# Substitutions in a nanobody against a DUF1636 protein

The target is a DUF1636 domain-containing protein from Alphaproteobacteria, and the binder is a nanobody. All structures and changes in binding here come from computation, not experiment.

Target sequence: MTAACMQGCTRSVALSVRAPGKMAYLFGETGIADVVDIVTFIEMYSASPDGDLADARPLGQLRFKAIARIPA

Starting nanobody: QVQLQESGGGLVQAGGSLRLSCAASGGSVSDYTMAWFRQAPGKAREFAAGITASGSTIDYEDSVKGRFTISRDNAKNTMYLQMNSLKPEDTAVYYCAANSWEIRSRIRSEDFYKYWGKGTQVTVSS

This is the structural model for those sequences.
């Protein structure tokens, strides 16, 4: 599983999360305020065999920042 | 898991109006990107109108723009589709649909939505 800060560690960054055989996610405009929700996302993503997280409600504001979900 | 039930369909003369309701249970309408799709006889189910979970984006298929208005009432946990200036071409089964993700580029895509109502028939006669 890979997560990367695509614009450096400023107040607003893009976040890409992917793993072999799993759906990939791209989030935009993430920052320090999203850290708790990002941790929750990584835990859910790690536990998901295909990465397809059907219920995004535990992710709070992060679910509004998803730009794309990309099938494996 | 959210459950959705449509109501408000029926028979109406061309030029008339109807308001469809999509009542939600097992989840709050404000947590879901929601949309109305419609399926005319012998045709694929097609996007009509959608609203993102945050309410930040409202989108309409071109043929209904200016005639249909999507809205939500959080206190009644219900989404609505106000349909004005109805035409025979609007005859279809109308479905409401929901997904807890907000991905603006996917609001028109049928395969984005995880939860669906059973549909309500709208028939517009000349």

Numbering runs sequentially along each chain, not by an antibody scheme.

The nanobody sits mainly on its CDR3. W101 nestles among target Y25, F27, F41, A56, L59, R63, A66 and R69, and hydrogen-bonds to the backbone of target L53. Beside it, S100 bonds to the target's loop backbone, E102 meets helical target residues R63 and F64, and I103 lies against target A66, A68 and R69. In CDR1, D31 forms a salt bridge with target R63 and Y32 hydrogen-bonds to target R57, while A53 in CDR2 touches target F64.

Each candidate is built on, and compared with, the incumbent: the best design so far.

## 1. W101Y/I103F

W101Y/I103F has a strongly negative predicted effect. No reliable pose emerges, so the new contacts are unknown. Tyrosine may fill the tryptophan's largely hydrophobic pocket poorly, or phenylalanine may crowd target A66 and A68.

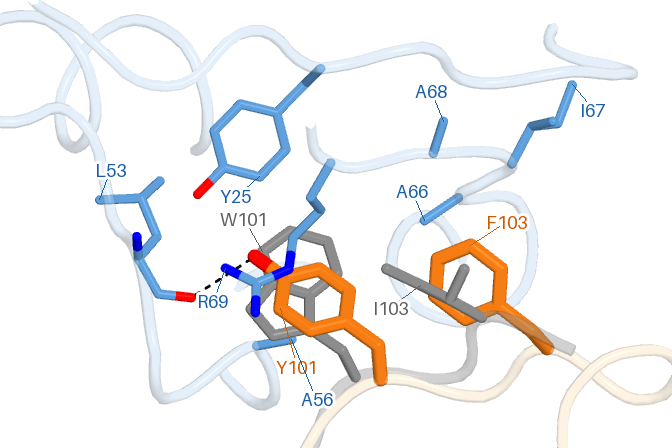
W101Y/I103F near target Y25, L53 and A66–R69, with old side chains gray, new ones orange and target residues blue. Each close-up shows one of several predicted models, with close polar atoms joined by dashes; the description keeps to bonds found in a majority of the models.

## 2. G27V/E102Q

For G27V/E102Q, the predicted effect is positive. Binder position 27, in CDR1, still only grazes target R57. Q102 keeps glutamate's backbone hydrogen bond to target R63 and its packing on target F64, while I103 gains contact with target I67. A neutral amide may suit an aromatic neighbor better than an acid does, but the contacts explain little. This becomes the incumbent.

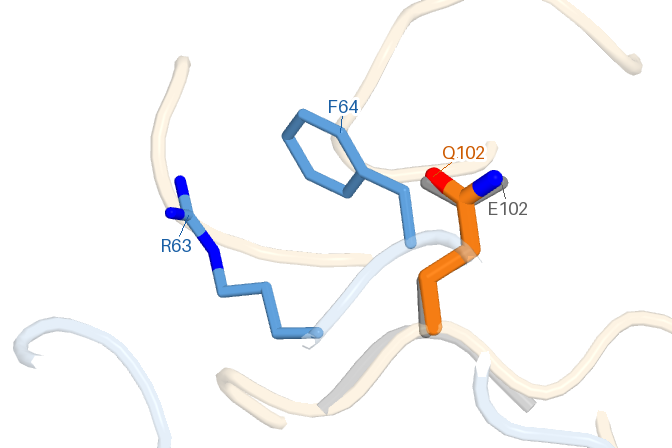
E102Q beside target R63 and F64.

## 3. S30D/S54Y/S105I

The prediction for S30D/S54Y/S105I is sharply negative, with no dependable placement. In the incumbent, S30 brushes target R63, S54 in CDR2 rests on target F64, and S105 skims target I67. Added charge or bulk may disturb these edges, though the cause is unresolved.

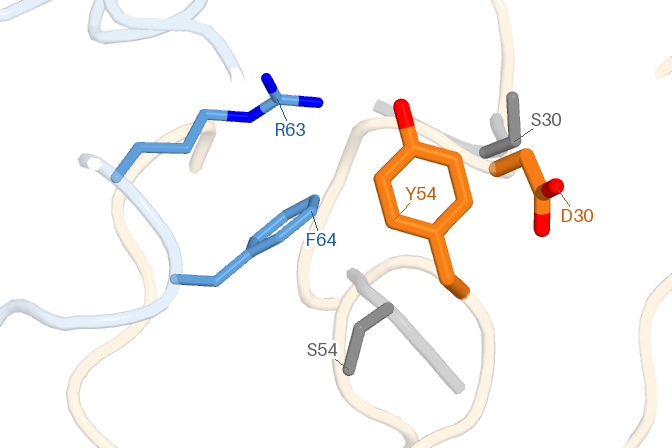
S54Y and S30D, overlaid on the earlier design's pose, near target R63 and F64.

## 4. S30H/D31Y

S30H/D31Y is strongly negative in its predicted effect, and its docking is uncertain. Two rings replace small CDR1 side chains facing target R57 and R63. Tyrosine cannot reproduce D31's salt bridge to the latter, a plausible cost.

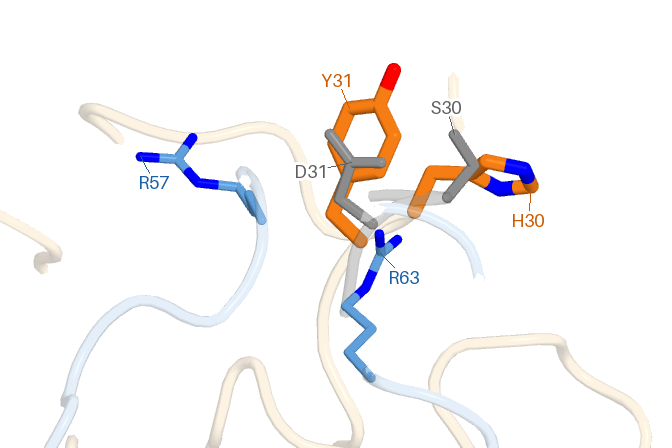
D31Y and S30H facing target R57 and R63.

## 5. S100E/K114S

With S100E/K114S comes a large negative predicted effect and no trustworthy complex. S100 had hydrogen-bonded to the backbone of target A54 and A56, and K114 in CDR3 had packed on target A54. Adding an acid and removing a base may be unfavorable beside a target loop carrying D52 and D55.

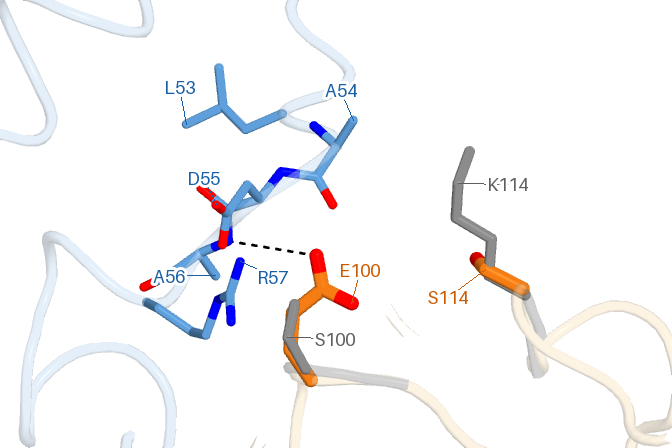
S100E/K114S along target L53–R57.

## 6. S54A/I103T

The predicted effect of S54A/I103T is heavily negative, leaving the pose unsettled. Alanine removes a hydroxyl beside target F64. Threonine, smaller and more polar than isoleucine, may cover target A66, I67 and R69 less well.

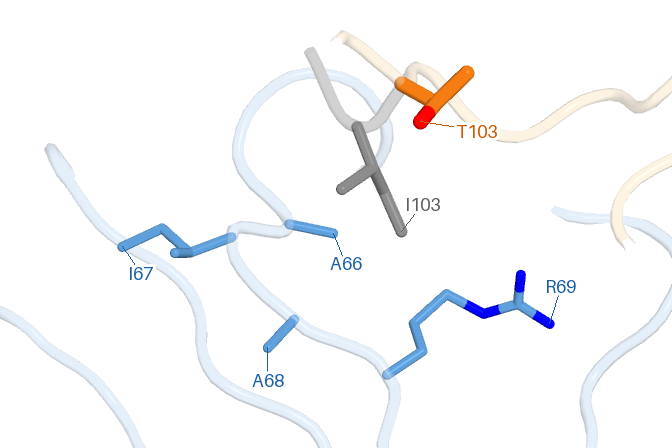
I103T against target A66–R69.

## 7. S54E/W101L

S54E/W101L gives a steeply negative prediction and no credible binding mode. Leucine lacks both the broad ring that meets target Y25 and F27 and the ring NH available to bond with target L53. Glutamate also puts charge beside target F64, so the loss cannot be assigned to the pocket alone.

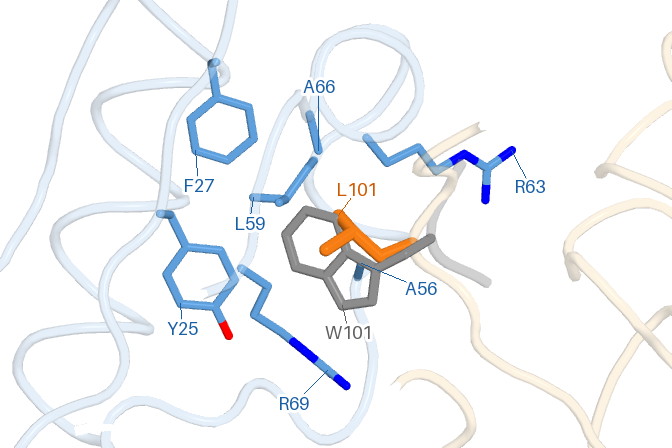
W101L among target Y25, F27, A56, L59, R63, A66 and R69.

## 8. Q102E/K114E

For Q102E/K114E, the predicted effect is negative. Position 102 keeps its contacts with target R63 and F64, and position 114 still packs on target A54, but binder S54 loses touch with target F64. Repulsion between E114 and the acidic target loop could contribute, as could restoring the acid at 102.

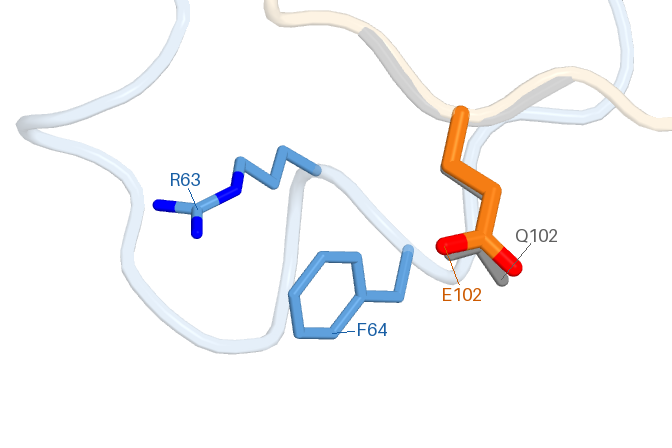
Q102E beside target R63 and F64.

## 9. D31Y/S54F/S100L

D31Y/S54F/S100L proves strongly negative in prediction, without a well-defined pose. Three polar side chains become larger and more hydrophobic. This gives up the charge paired with target R63, the small residue against target F64 and the hydroxyl beside the target's loop backbone.

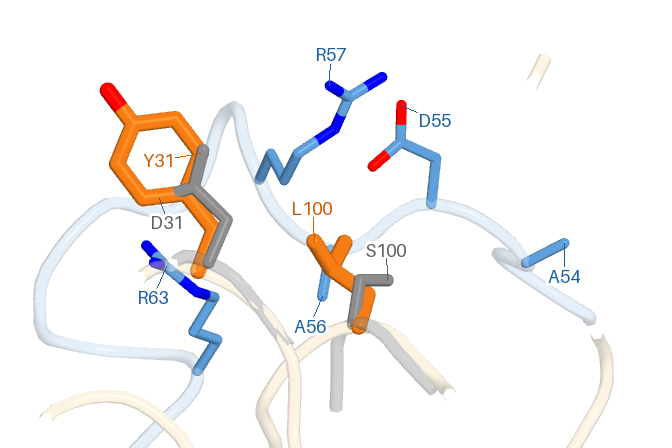
S100L and D31Y, laid onto the earlier design's pose, near target A54–R57 and R63.

## 10. S30G/A53P/S100L

A large negative effect is predicted for S30G/A53P/S100L, which cannot be placed reliably. Glycine may loosen CDR1 near target R63, and proline may reshape CDR2 where A53 met target F64. Leucine again removes the hydroxyl at binder position 100.

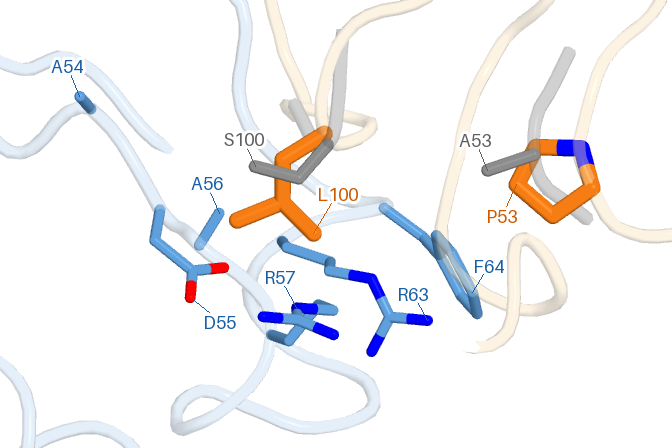
S100L and A53P, superimposed on the earlier design's pose, with target A54–R57, R63 and F64.

## 11. A53H/N99Y/S100D

A53H/N99Y/S100D has a deeply negative predicted effect, and its orientation is unclear. Rings replace A53, against target F64, and N99, which lightly touched target A54. Crowding is possible, and D100 may be repelled by target D55.

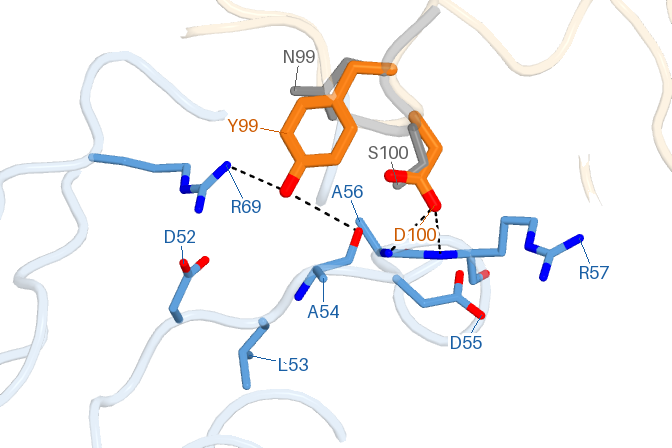
S100D and N99Y near target D52–R57 and R69.

## 12. S30N/D31Y/I103M

The computed effect of S30N/D31Y/I103M is strongly negative, with no convincing pose. Asparagine enlarges a marginal contact with target R63, and flexible methionine replaces branched isoleucine against target A66, I67 and R69. D31Y recurs, casting suspicion on the lost acid without isolating it.

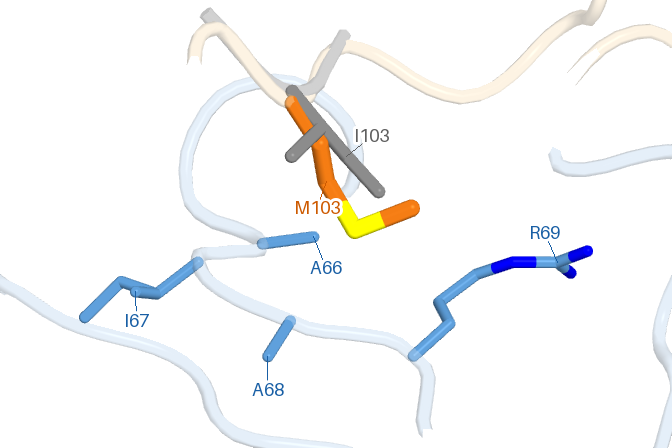
I103M against target A66–R69.

## 13. N99D/K114R

The predicted effect of N99D/K114R is strongly positive. Where N99 only grazed target A54, D99 forms a salt bridge with target R69. R114 retains lysine's packing on target A54 and adds a salt bridge to target D52. It also lies near the like-charged target R69, a repulsion D99 may offset.

The interface shifts as well. Binder D31 and S100 gain backbone hydrogen bonds to target R63, and F112 gains one to target R69. Y32 loses its hydrogen bond to target R57, while W101's packing and Q102's backbone bond with target R63 disappear. The complementary charges probably drive the gain, though their shares are unknown. The pair is carried forward.

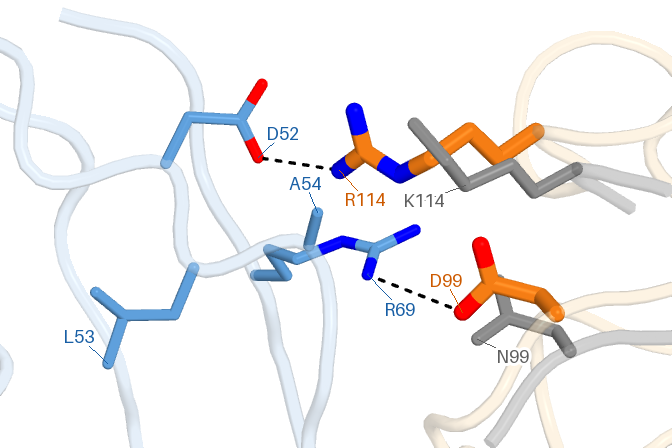
K114R and N99D with target D52–A54 and R69.

## 14. S54G/S100K

S54G/S100K is predicted to have a strongly negative effect, and no firm pose is found. Glycine removes the side chain resting on target F64. Lysine replaces the serine bonded to the target's loop and may bring positive charge too near target R57.

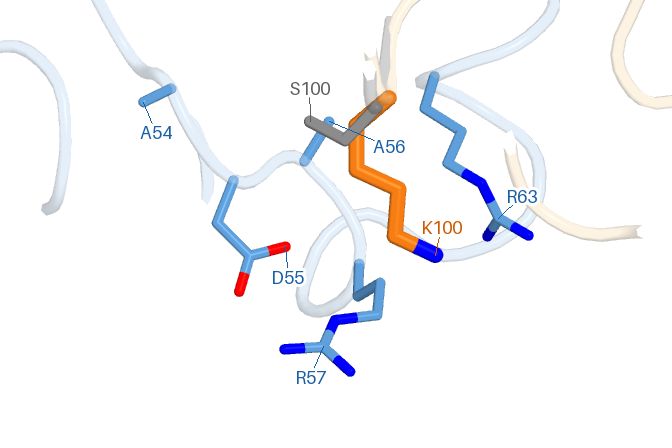
S100K near target A54–R57 and R63.

## 15. V27G/S28T/S100F

For V27G/S28T/S100F, the prediction is positive. F100 gives up serine's hydrogen bonds to target A54 and A56, packs instead on target D55 and R57, and keeps the backbone bond to target R63. Binder D31 switches its salt bridge from target R63 to R57, while Y32 stops packing on the latter.

The restored G27 still just brushes target R57, and position 28 makes no lasting contact before or after. That suggests F100 matters most: a flat ring can lie against arginine in ways the leucine and charged residues tried earlier cannot. Those candidates carried other substitutions, however, so this remains an inference. This candidate becomes the incumbent.

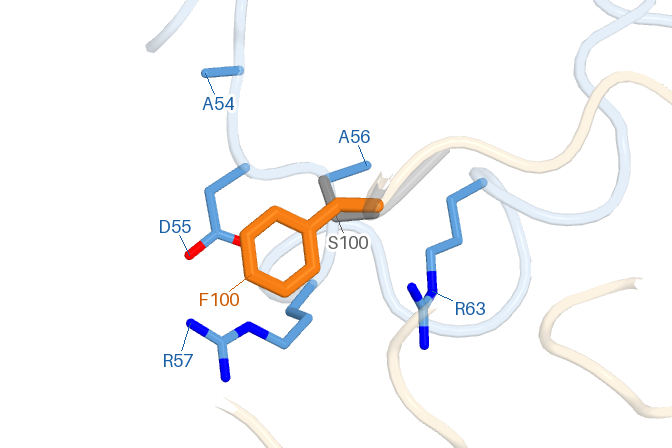
S100F beside target A54–R57 and R63.

## 16. F100W/Q102H

F100W/Q102H has a negative predicted effect. W100 keeps phenylalanine's contacts and also reaches target A54, while H102 adds packing on target R63 to that on target F64. The contacts do not explain the decline, and touching more of the target need not mean a better fit.

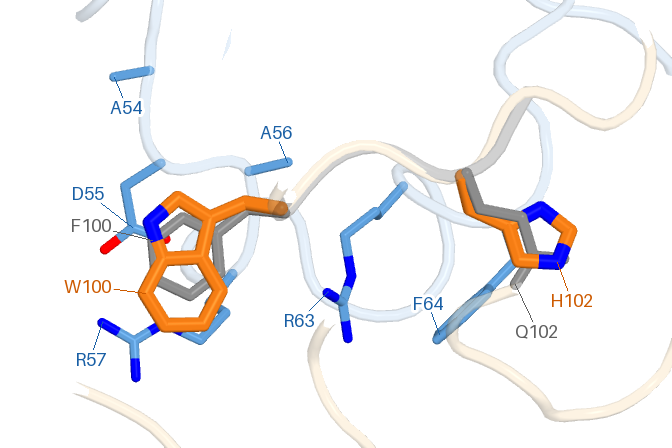
F100W/Q102H with target A54–R57, R63 and F64.

## The resulting design

Candidate 15 is the best overall, with a confidently modelled interface and far better predicted binding than the start. It carries S28T/N99D/S100F/E102Q/K114R.

Final nanobody: QVQLQESGGGLVQAGGSLRLSCAASGGTVSDYTMAWFRQAPGKAREFAAGITASGSTIDYEDSVKGRFTISRDNAKNTMYLQMNSLKPEDTAVYYCAADFWQIRSRIRSEDFYRYWGKGTQVTVSS

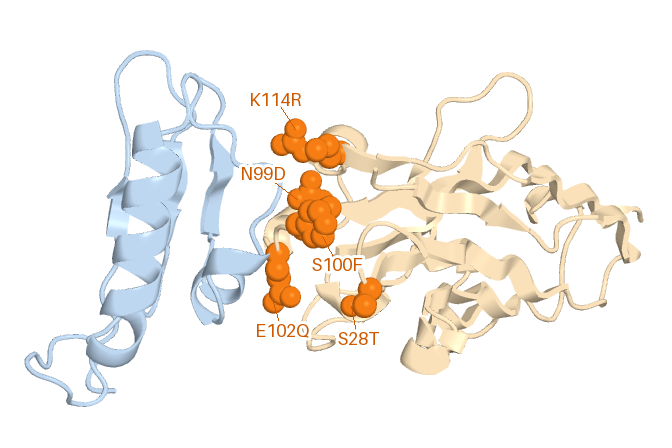
The final complex, with the target pale blue, the binder pale orange and side chains that differ from the start as orange spheres.

## What this target wants

The predictions favor a CDR3 anchored by W101 in the pocket lined by target Y25, F27, F41 and L59, with branched, hydrophobic I103 against target A66–R69. Around that core they favor matched charges: D99 for target R69, R114 for target D52, and D31 for target R57 or R63. Phenylalanine at binder position 100 suits target D55 and R57, while neutral Q102 and small, polar S54 suit target F64.

They disfavor shrinking W101, replacing I103 or S54, exchanging D31 for tyrosine, removing the positive charge at binder position 114, and placing leucine or a charged side chain at 100. Because every candidate combines substitutions, these preferences are patterns across candidates, and none is established for a single residue alone.